User: What surface does this minibinder cover on its target, a DUF4265 domain-containing protein from Actinomycetes?

Target: MSVRYLYTTLNSGRVIADTDTFLSEGKQQWPDCRTISVASADREVDVEILTPPDGASTIISHFRDGRLISVGGADFEEAADIAVWVRSLNPDPNLMLWFTTNSFDGHTVLTPGITAQEVIDQWVDHREHDPFVEYPEYLS

Starting binder, 68 residues: PVPFIFGLKWAISLFEKGTPADIAYAKFMYEVLKKDARYYMEDGEFTEEERKEVLSLMKQVEELIAQS

This is the structural model for those sequences.
Amino acid sequence: MSVRYLYTTLNSGRVIADTDTFLSEGKQQWPDCRTISVASADREVDVEILTPPDGASTIISHFRDGRLISVGGADFEEAADIAVWVRSLNPDPNLMLWFTTNSFDGHTVLTPGITAQEVIDQWVDHREHDPFVEYPEYLS
Amino acid sequence: PVPFIFGLKWAISLFEKGTPADIAYAKFMYEVLKKDARYYMEDGEFTEEERKEVLSLMKQVEELIAQS
Repeated sequence: MSVRYLYTTLNSGRVIADTDTFLSEGKQQWPDCRTISVASADREVDVEILTPPDGASTIISHFRDGRLISVGGADFEEAADIAVWVRSLNPDPNLMLWFTTNSFDGHTVLTPGITAQEVIDQWVDHREHDPFVEYPEYLS
Repeated sequence: PVPFIFGLKWAISLFEKGTPADIAYAKFMYEVLKKDARYYMEDGEFTEEERKEVLSLMKQVEELIAQS
């Protein structure tokens, strides 16, 4: 059983980062990372960054359309650190970017300049708080 | 893949609730989840049983979308 952390735009016309930005910024953030290119154009993921944290590998996957980043092998605090980095990839203040999981059990809105502690502290548990009313214009 | 299954079942329950906001959110959830699930099913991350269950749930969601 593993949780995947997801970083997704709610804006239909905006992306998090194109492939080249994701790779170049990722190598600056994790100089010792390993990168994997996914050769088939039929695959939705095009590149991955493997970071070697103590005791476990974290895999950060970039989706070809630039609208989704997915993370495996991280805990919540590690995923929040990654969220800060992901938000920094696009400075557009109008980008609506969510940090969530592959069960959609909660989210944090990733605003420009957000800190890792804010990512954690601002997590909204969807089982206790209905997000569906707050963001209808992004989902249309 | 247990979180994927939970997310898909949650999306189905939102279709069952049936308000326009629930349906819009379920559609958004599914578009995100199907991209992530397709990648990991292709890379062999799922057992045969898990793959069958995920594919069955995804088919259910797609049928609900078509009816909406």

Reply: Mainly through its second helix, it covers a set of strands and the loops around them. The target offers a nonpolar stretch including Leu68, Trp98, Phe104 and Phe132, beside a charged area including Arg4, Arg43, Glu44 and Asp65. All structures and outcomes here come from comparing computed models of the complex, not from measurement.

User: The first trial puts phenylalanine in place of Leu33. What happens?

Reply: Leu33, on the binder's second helix, rests against target Asn102 and Phe104. The mutation ranks far worse than the start. No reliable binding pose emerges, perhaps because the ring is too bulky here.

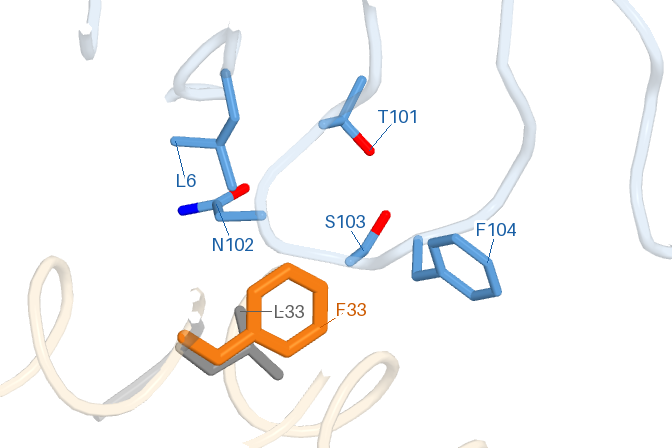
Phenylalanine (orange) in place of Leu33 (gray), with target residues including Asn102 and Phe104 in blue. Dashes in these pictures mark polar contacts in a single prediction; some don't hold up in repeat predictions, and the text doesn't count them.

User: And isoleucine in place of Val32?

Reply: Val32, next along the helix, touches target Leu68 and Phe104. By the model, this variant is much less likely to bind. Its placement is uncertain, which suggests little room for even one extra carbon.

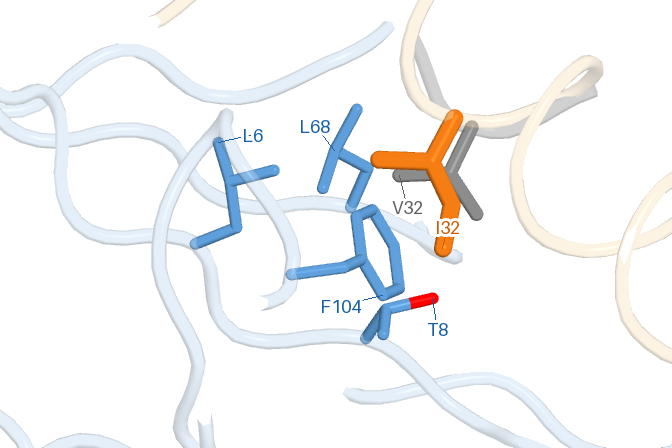
Isoleucine in place of Val32, overlaid on the earlier pose near target Leu68 and Phe104.

User: What about arginine in place of Asp36?

Reply: Asp36, also on the second helix, forms a salt bridge with target Arg4, hydrogen-bonds to Ser70 and touches Leu6. The mutation is predicted to be strongly deleterious. The model settles on no arrangement, plausibly because a long positive side chain would repel Arg4.

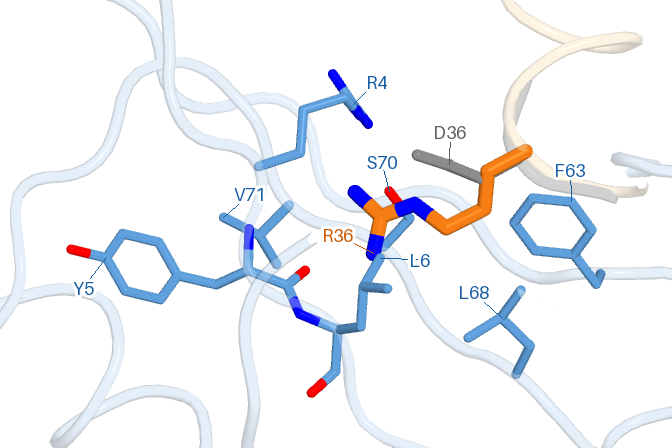
Arginine in place of Asp36, overlaid on the earlier pose near target Arg4, Leu6 and Ser70.

User: Suppose valine in place of Leu14 comes with lysine in place of Leu33?

Reply: Leu14, on the first helix, meets target Phe132, while Leu33 meets target Asn102 and Phe104. The pair ranks far worse, so the start remains the current lead. There is no dependable pose. Burying a charge beside Phe104 could be costly, but either mutation may contribute.

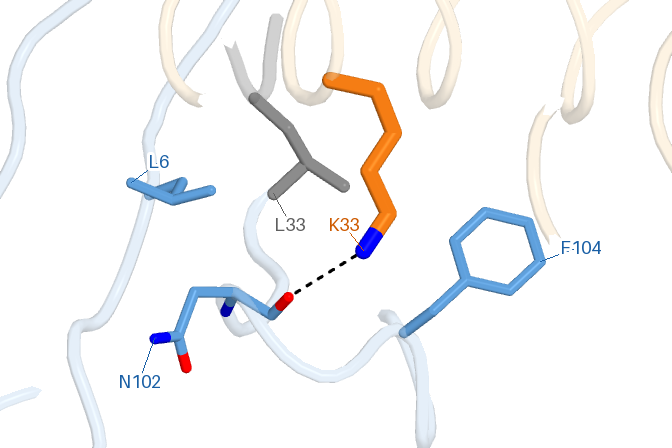
Lysine in place of Leu33, with target Leu6, Asn102 and Phe104.

User: How does serine in place of Asp22 fare?

Reply: Asp22 lies early in the second helix, against target Phe132. Serine is expected to enhance affinity greatly, and this variant becomes the current lead. It keeps that contact, while binder Pro1 reaches target Met1 and binder Tyr25 loses its hydrogen bond to target His126. A small neutral group probably pays less than a carboxylate to shed water beside an aromatic ring.

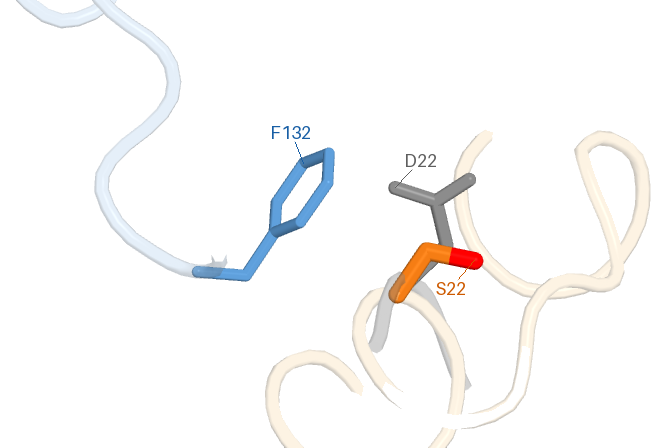
Serine in place of Asp22, beside target Phe132.

User: What of valine in place of Phe4 together with lysine in place of Phe6?

Reply: Both sit in the first helix, Phe4 against target Arg4 and Asn102, and Phe6 against target Ser103. The combination is predicted to be beneficial, and both join Ser22 in the current lead. The new side chains only graze the target. Binder Ala21 gains contact with target Phe132, and binder Phe28 with target Thr8, while binder Asp36 moves its hydrogen bond from target Ser70 to Asn102. Removing the rings may let the second helix settle, though neither mutation can be credited alone.

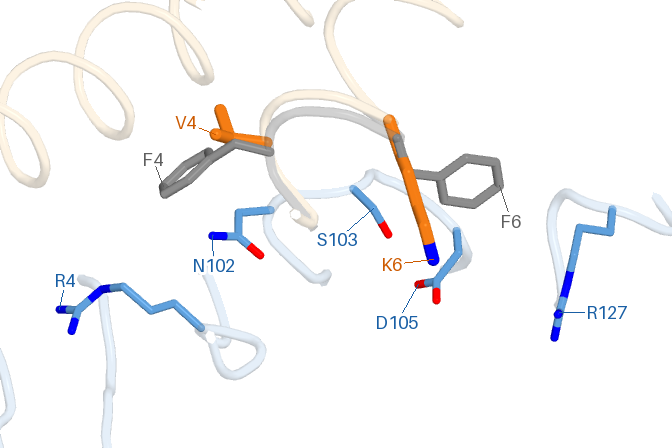
Valine in place of Phe4 and lysine in place of Phe6, near target Arg4, Asn102 and Ser103.

User: And leucine in place of Tyr25?

Reply: From the second helix, Tyr25 spans target Trp98, Pro131, Phe132 and Leu139. Leucine is expected to reduce affinity sharply. It reaches only Pro131, and binder Leu14 and Lys17 lose target Phe132. The patch seems to need a broad ring.

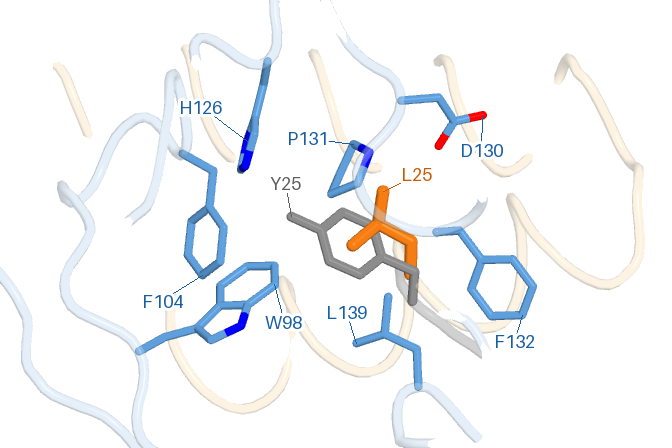
Leucine in place of Tyr25, among target Trp98, Pro131, Phe132 and Leu139.

User: What does phenylalanine in place of Met29 do?

Reply: Met29, a turn further on, leans on target Phe104. This trial ranks far worse than the current lead. The ring still touches Phe104, but binder Val2, Pro3 and Lys17 lose contacts. A rigid ring may shift the binder where flexible methionine fits.

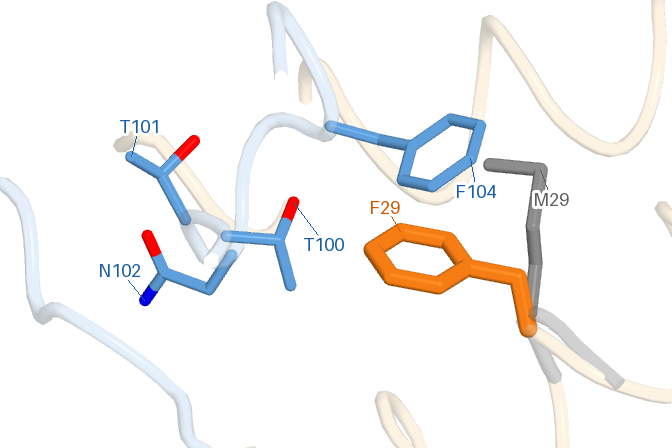
Phenylalanine in place of Met29, near target Asn102 and Phe104.

User: How about asparagine in place of Tyr25?

Reply: The tyrosine again starts out covering target Trp98, Pro131, Phe132 and Leu139. The model makes this variant far less likely to bind. Asparagine retains only Phe132 and Leu139, and binder Lys17 and Ala21 come away from target Phe132. As with leucine, the smaller side chain probably leaves the patch underfilled.

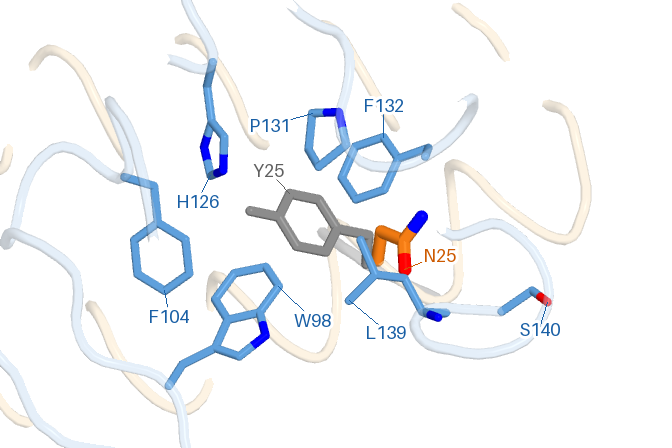
Asparagine in place of Tyr25, among target Trp98, Pro131, Phe132 and Leu139.

User: And isoleucine in place of Phe46?

Reply: Phe46, in a binder loop, touches target Met1. The mutation is predicted to be neutral and is not kept. Isoleucine makes no lasting contact, suggesting that this peripheral interaction contributes little.

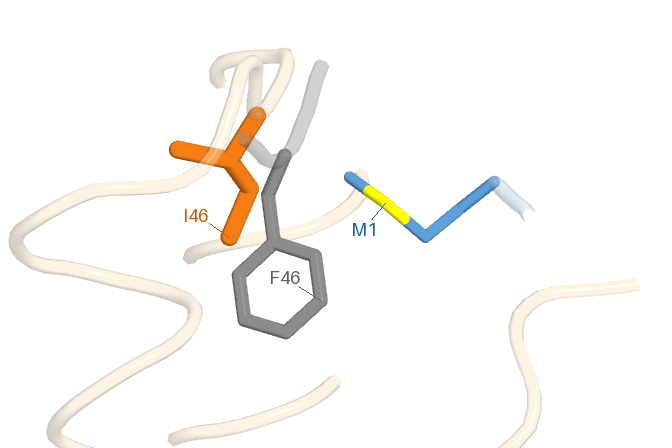
Isoleucine in place of Phe46, with target Met1.

User: What follows from leucine in place of Phe28?

Reply: Phe28, on the second helix, nestles among target Thr8, Leu10, Trp98, Phe104 and Leu139. A large reduction in affinity is expected. Leucine merely brushes Leu10, and despite some gains elsewhere, binder Ser22 and Tyr25 lose contacts. Filling this hollow likely takes the whole ring.

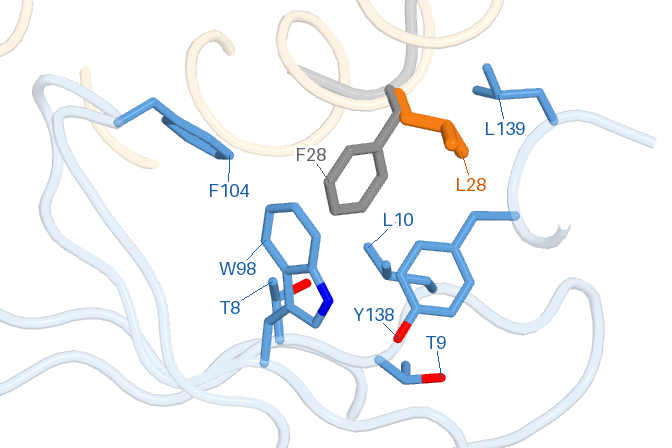
Leucine in place of Phe28, among target Thr8, Leu10, Trp98, Phe104 and Leu139.

User: What about histidine in place of Val32, plus aspartate in place of Glu42?

Reply: Val32 now touches target Thr8, Leu68 and Phe104. Glu42, near the end of the same helix, forms a salt bridge with target Arg43 and a hydrogen bond to the backbone of Glu44. Together the mutations rank far worse. The binder sits differently, with His32 against target Arg4 and Asn102, and Asp42 lacking a stable partner. Histidine may not fit valine's space, but the two effects cannot be separated.

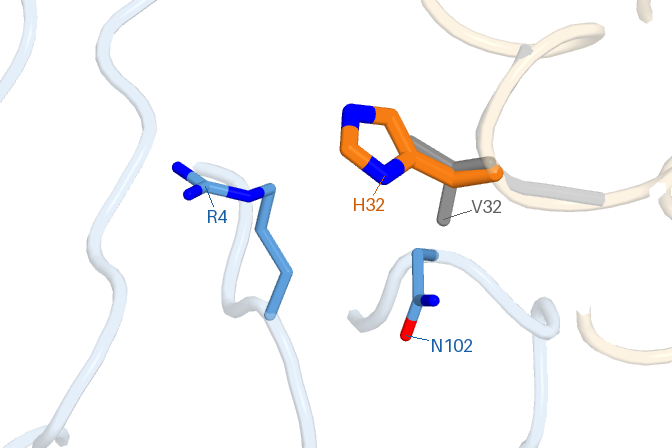
Histidine in place of Val32, with the old binder overlaid on the new pose near target Arg4 and Asn102.

User: And glutamine in place of Tyr40?

Reply: Tyr40, late in the second helix, lies against target Met1 and Arg4. Glutamine ranks better and is carried into the current lead. It keeps the Arg4 contact, and binder Ala24 gains one with target Leu139. A slimmer, flexible polar group may suit this charged edge and let the helix seat more closely.

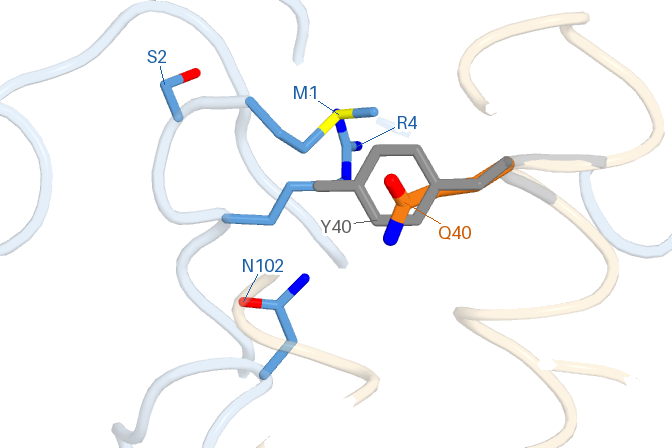
Glutamine in place of Tyr40, near target Met1 and Arg4.

User: How does lysine in place of Val2 compare?

Reply: Val2, in the binder's opening loop, contacts target Met1. Predicted affinity is about the same, so the current lead stands. Lysine finds no regular partner, and binder Pro3, Glu45 and Phe46 also leave Met1, which suggests that this end of the target matters little.

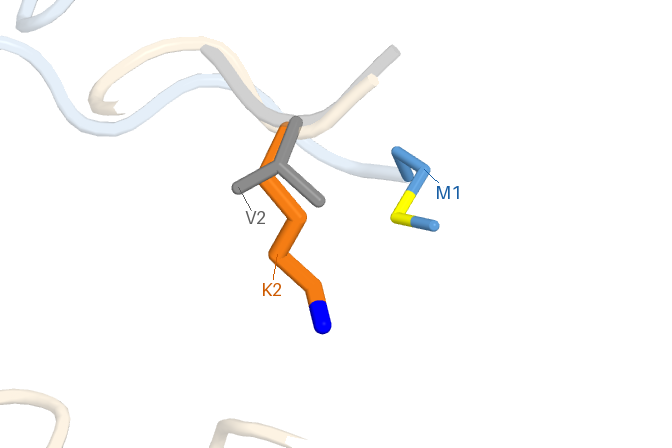
Lysine in place of Val2, with target Met1.

User: What about methionine in place of Leu14?

Reply: Leu14 still rests on target Phe132. The variant ranks about level, and leucine stays. Methionine holds the same contact, and binder Trp10 picks up target Arg127. Either nonpolar chain appears adequate.

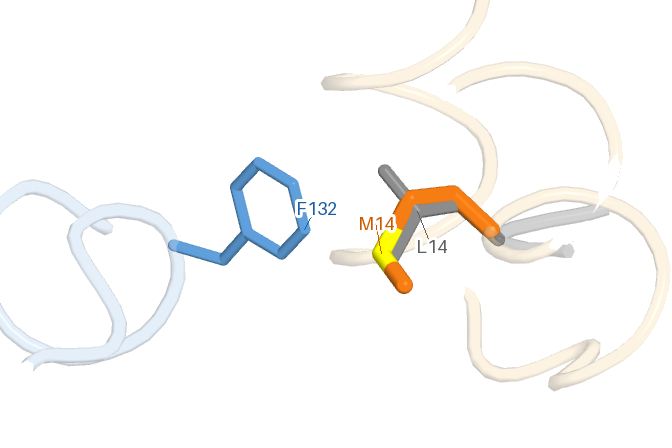
Methionine in place of Leu14, beside target Phe132.

User: And asparagine in place of both Lys35 and Phe46?

Reply: Lys35, on the second helix, lies along target Glu44, Phe63 and Leu68 and forms a salt bridge with Asp65, although positive Arg67 is close. Binder Phe46 touches target Met1. The pair is predicted to be highly deleterious. Asn35 keeps target Glu44 and Phe63 but loses Leu68 and the salt bridge, while Asn46 still meets Met1. Since position 46 tolerates isoleucine, losing lysine is the likelier cause, though no trial isolates it.

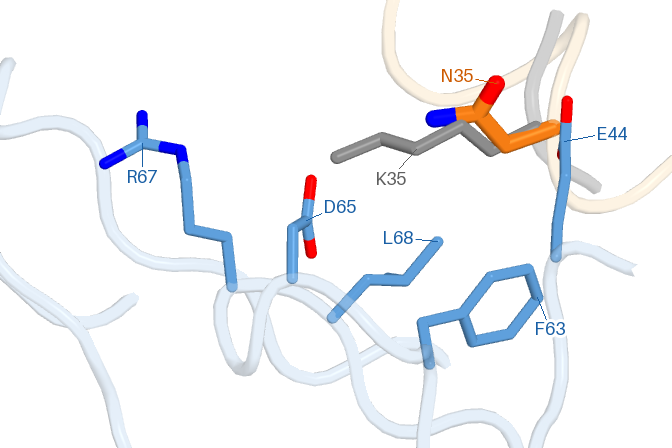
Asparagine in place of Lys35, with target Glu44, Phe63, Asp65, Arg67 and Leu68.

User: What happens with glutamate in place of Lys17?

Reply: Lys17, on the first helix, touches target Phe132. The charge reversal is predicted to be neutral and is not adopted. Glutamate only skims the ring, so that contact is probably dispensable.

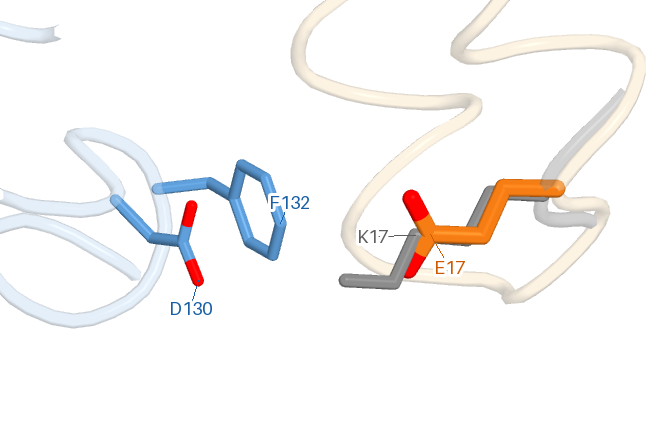
Glutamate in place of Lys17, near target Asp130 and Phe132.

User: Which design ranks best overall?

Reply: The one with valine in place of Phe4, lysine in place of Phe6, serine in place of Asp22 and glutamine in place of Tyr40. It ranks far better than the start, and its interface is predicted with confidence.

Its sequence: PVPVIKGLKWAISLFEKGTPASIAYAKFMYEVLKKDARYQMEDGEFTEEERKEVLSLMKQVEELIAQS

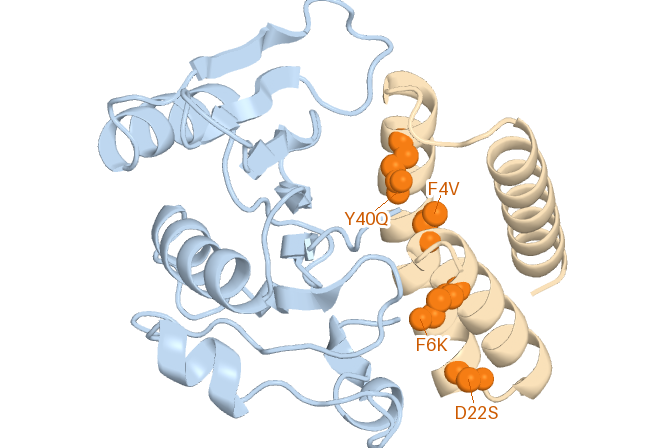
The whole final complex, with the target pale blue, the binder pale orange and side chains that differ from the start as orange spheres.

User: So what does this target want from a binder?

Reply: The predictions favor an interface carried by the binder's second helix. Aromatic Tyr25 and Phe28 cover the patch around target Trp98, while flexible Met29, compact Val32 and aliphatic Leu33 fit around target Phe104. They also favor keeping complementary charges, with binder Asp36 facing target Arg4 and, less certainly, binder Lys35 facing target Asp65.

At the margins, the model prefers small neutral serine at binder position 22, glutamine at 40, and valine with lysine over the phenylalanines at 4 and 6. Positions 2, 14, 17 and 46 tolerate the single mutations tried. The predictions argue against shrinking the rings at 25 and 28, adding bulk at 29, 32 or 33, and placing a positive charge at 36.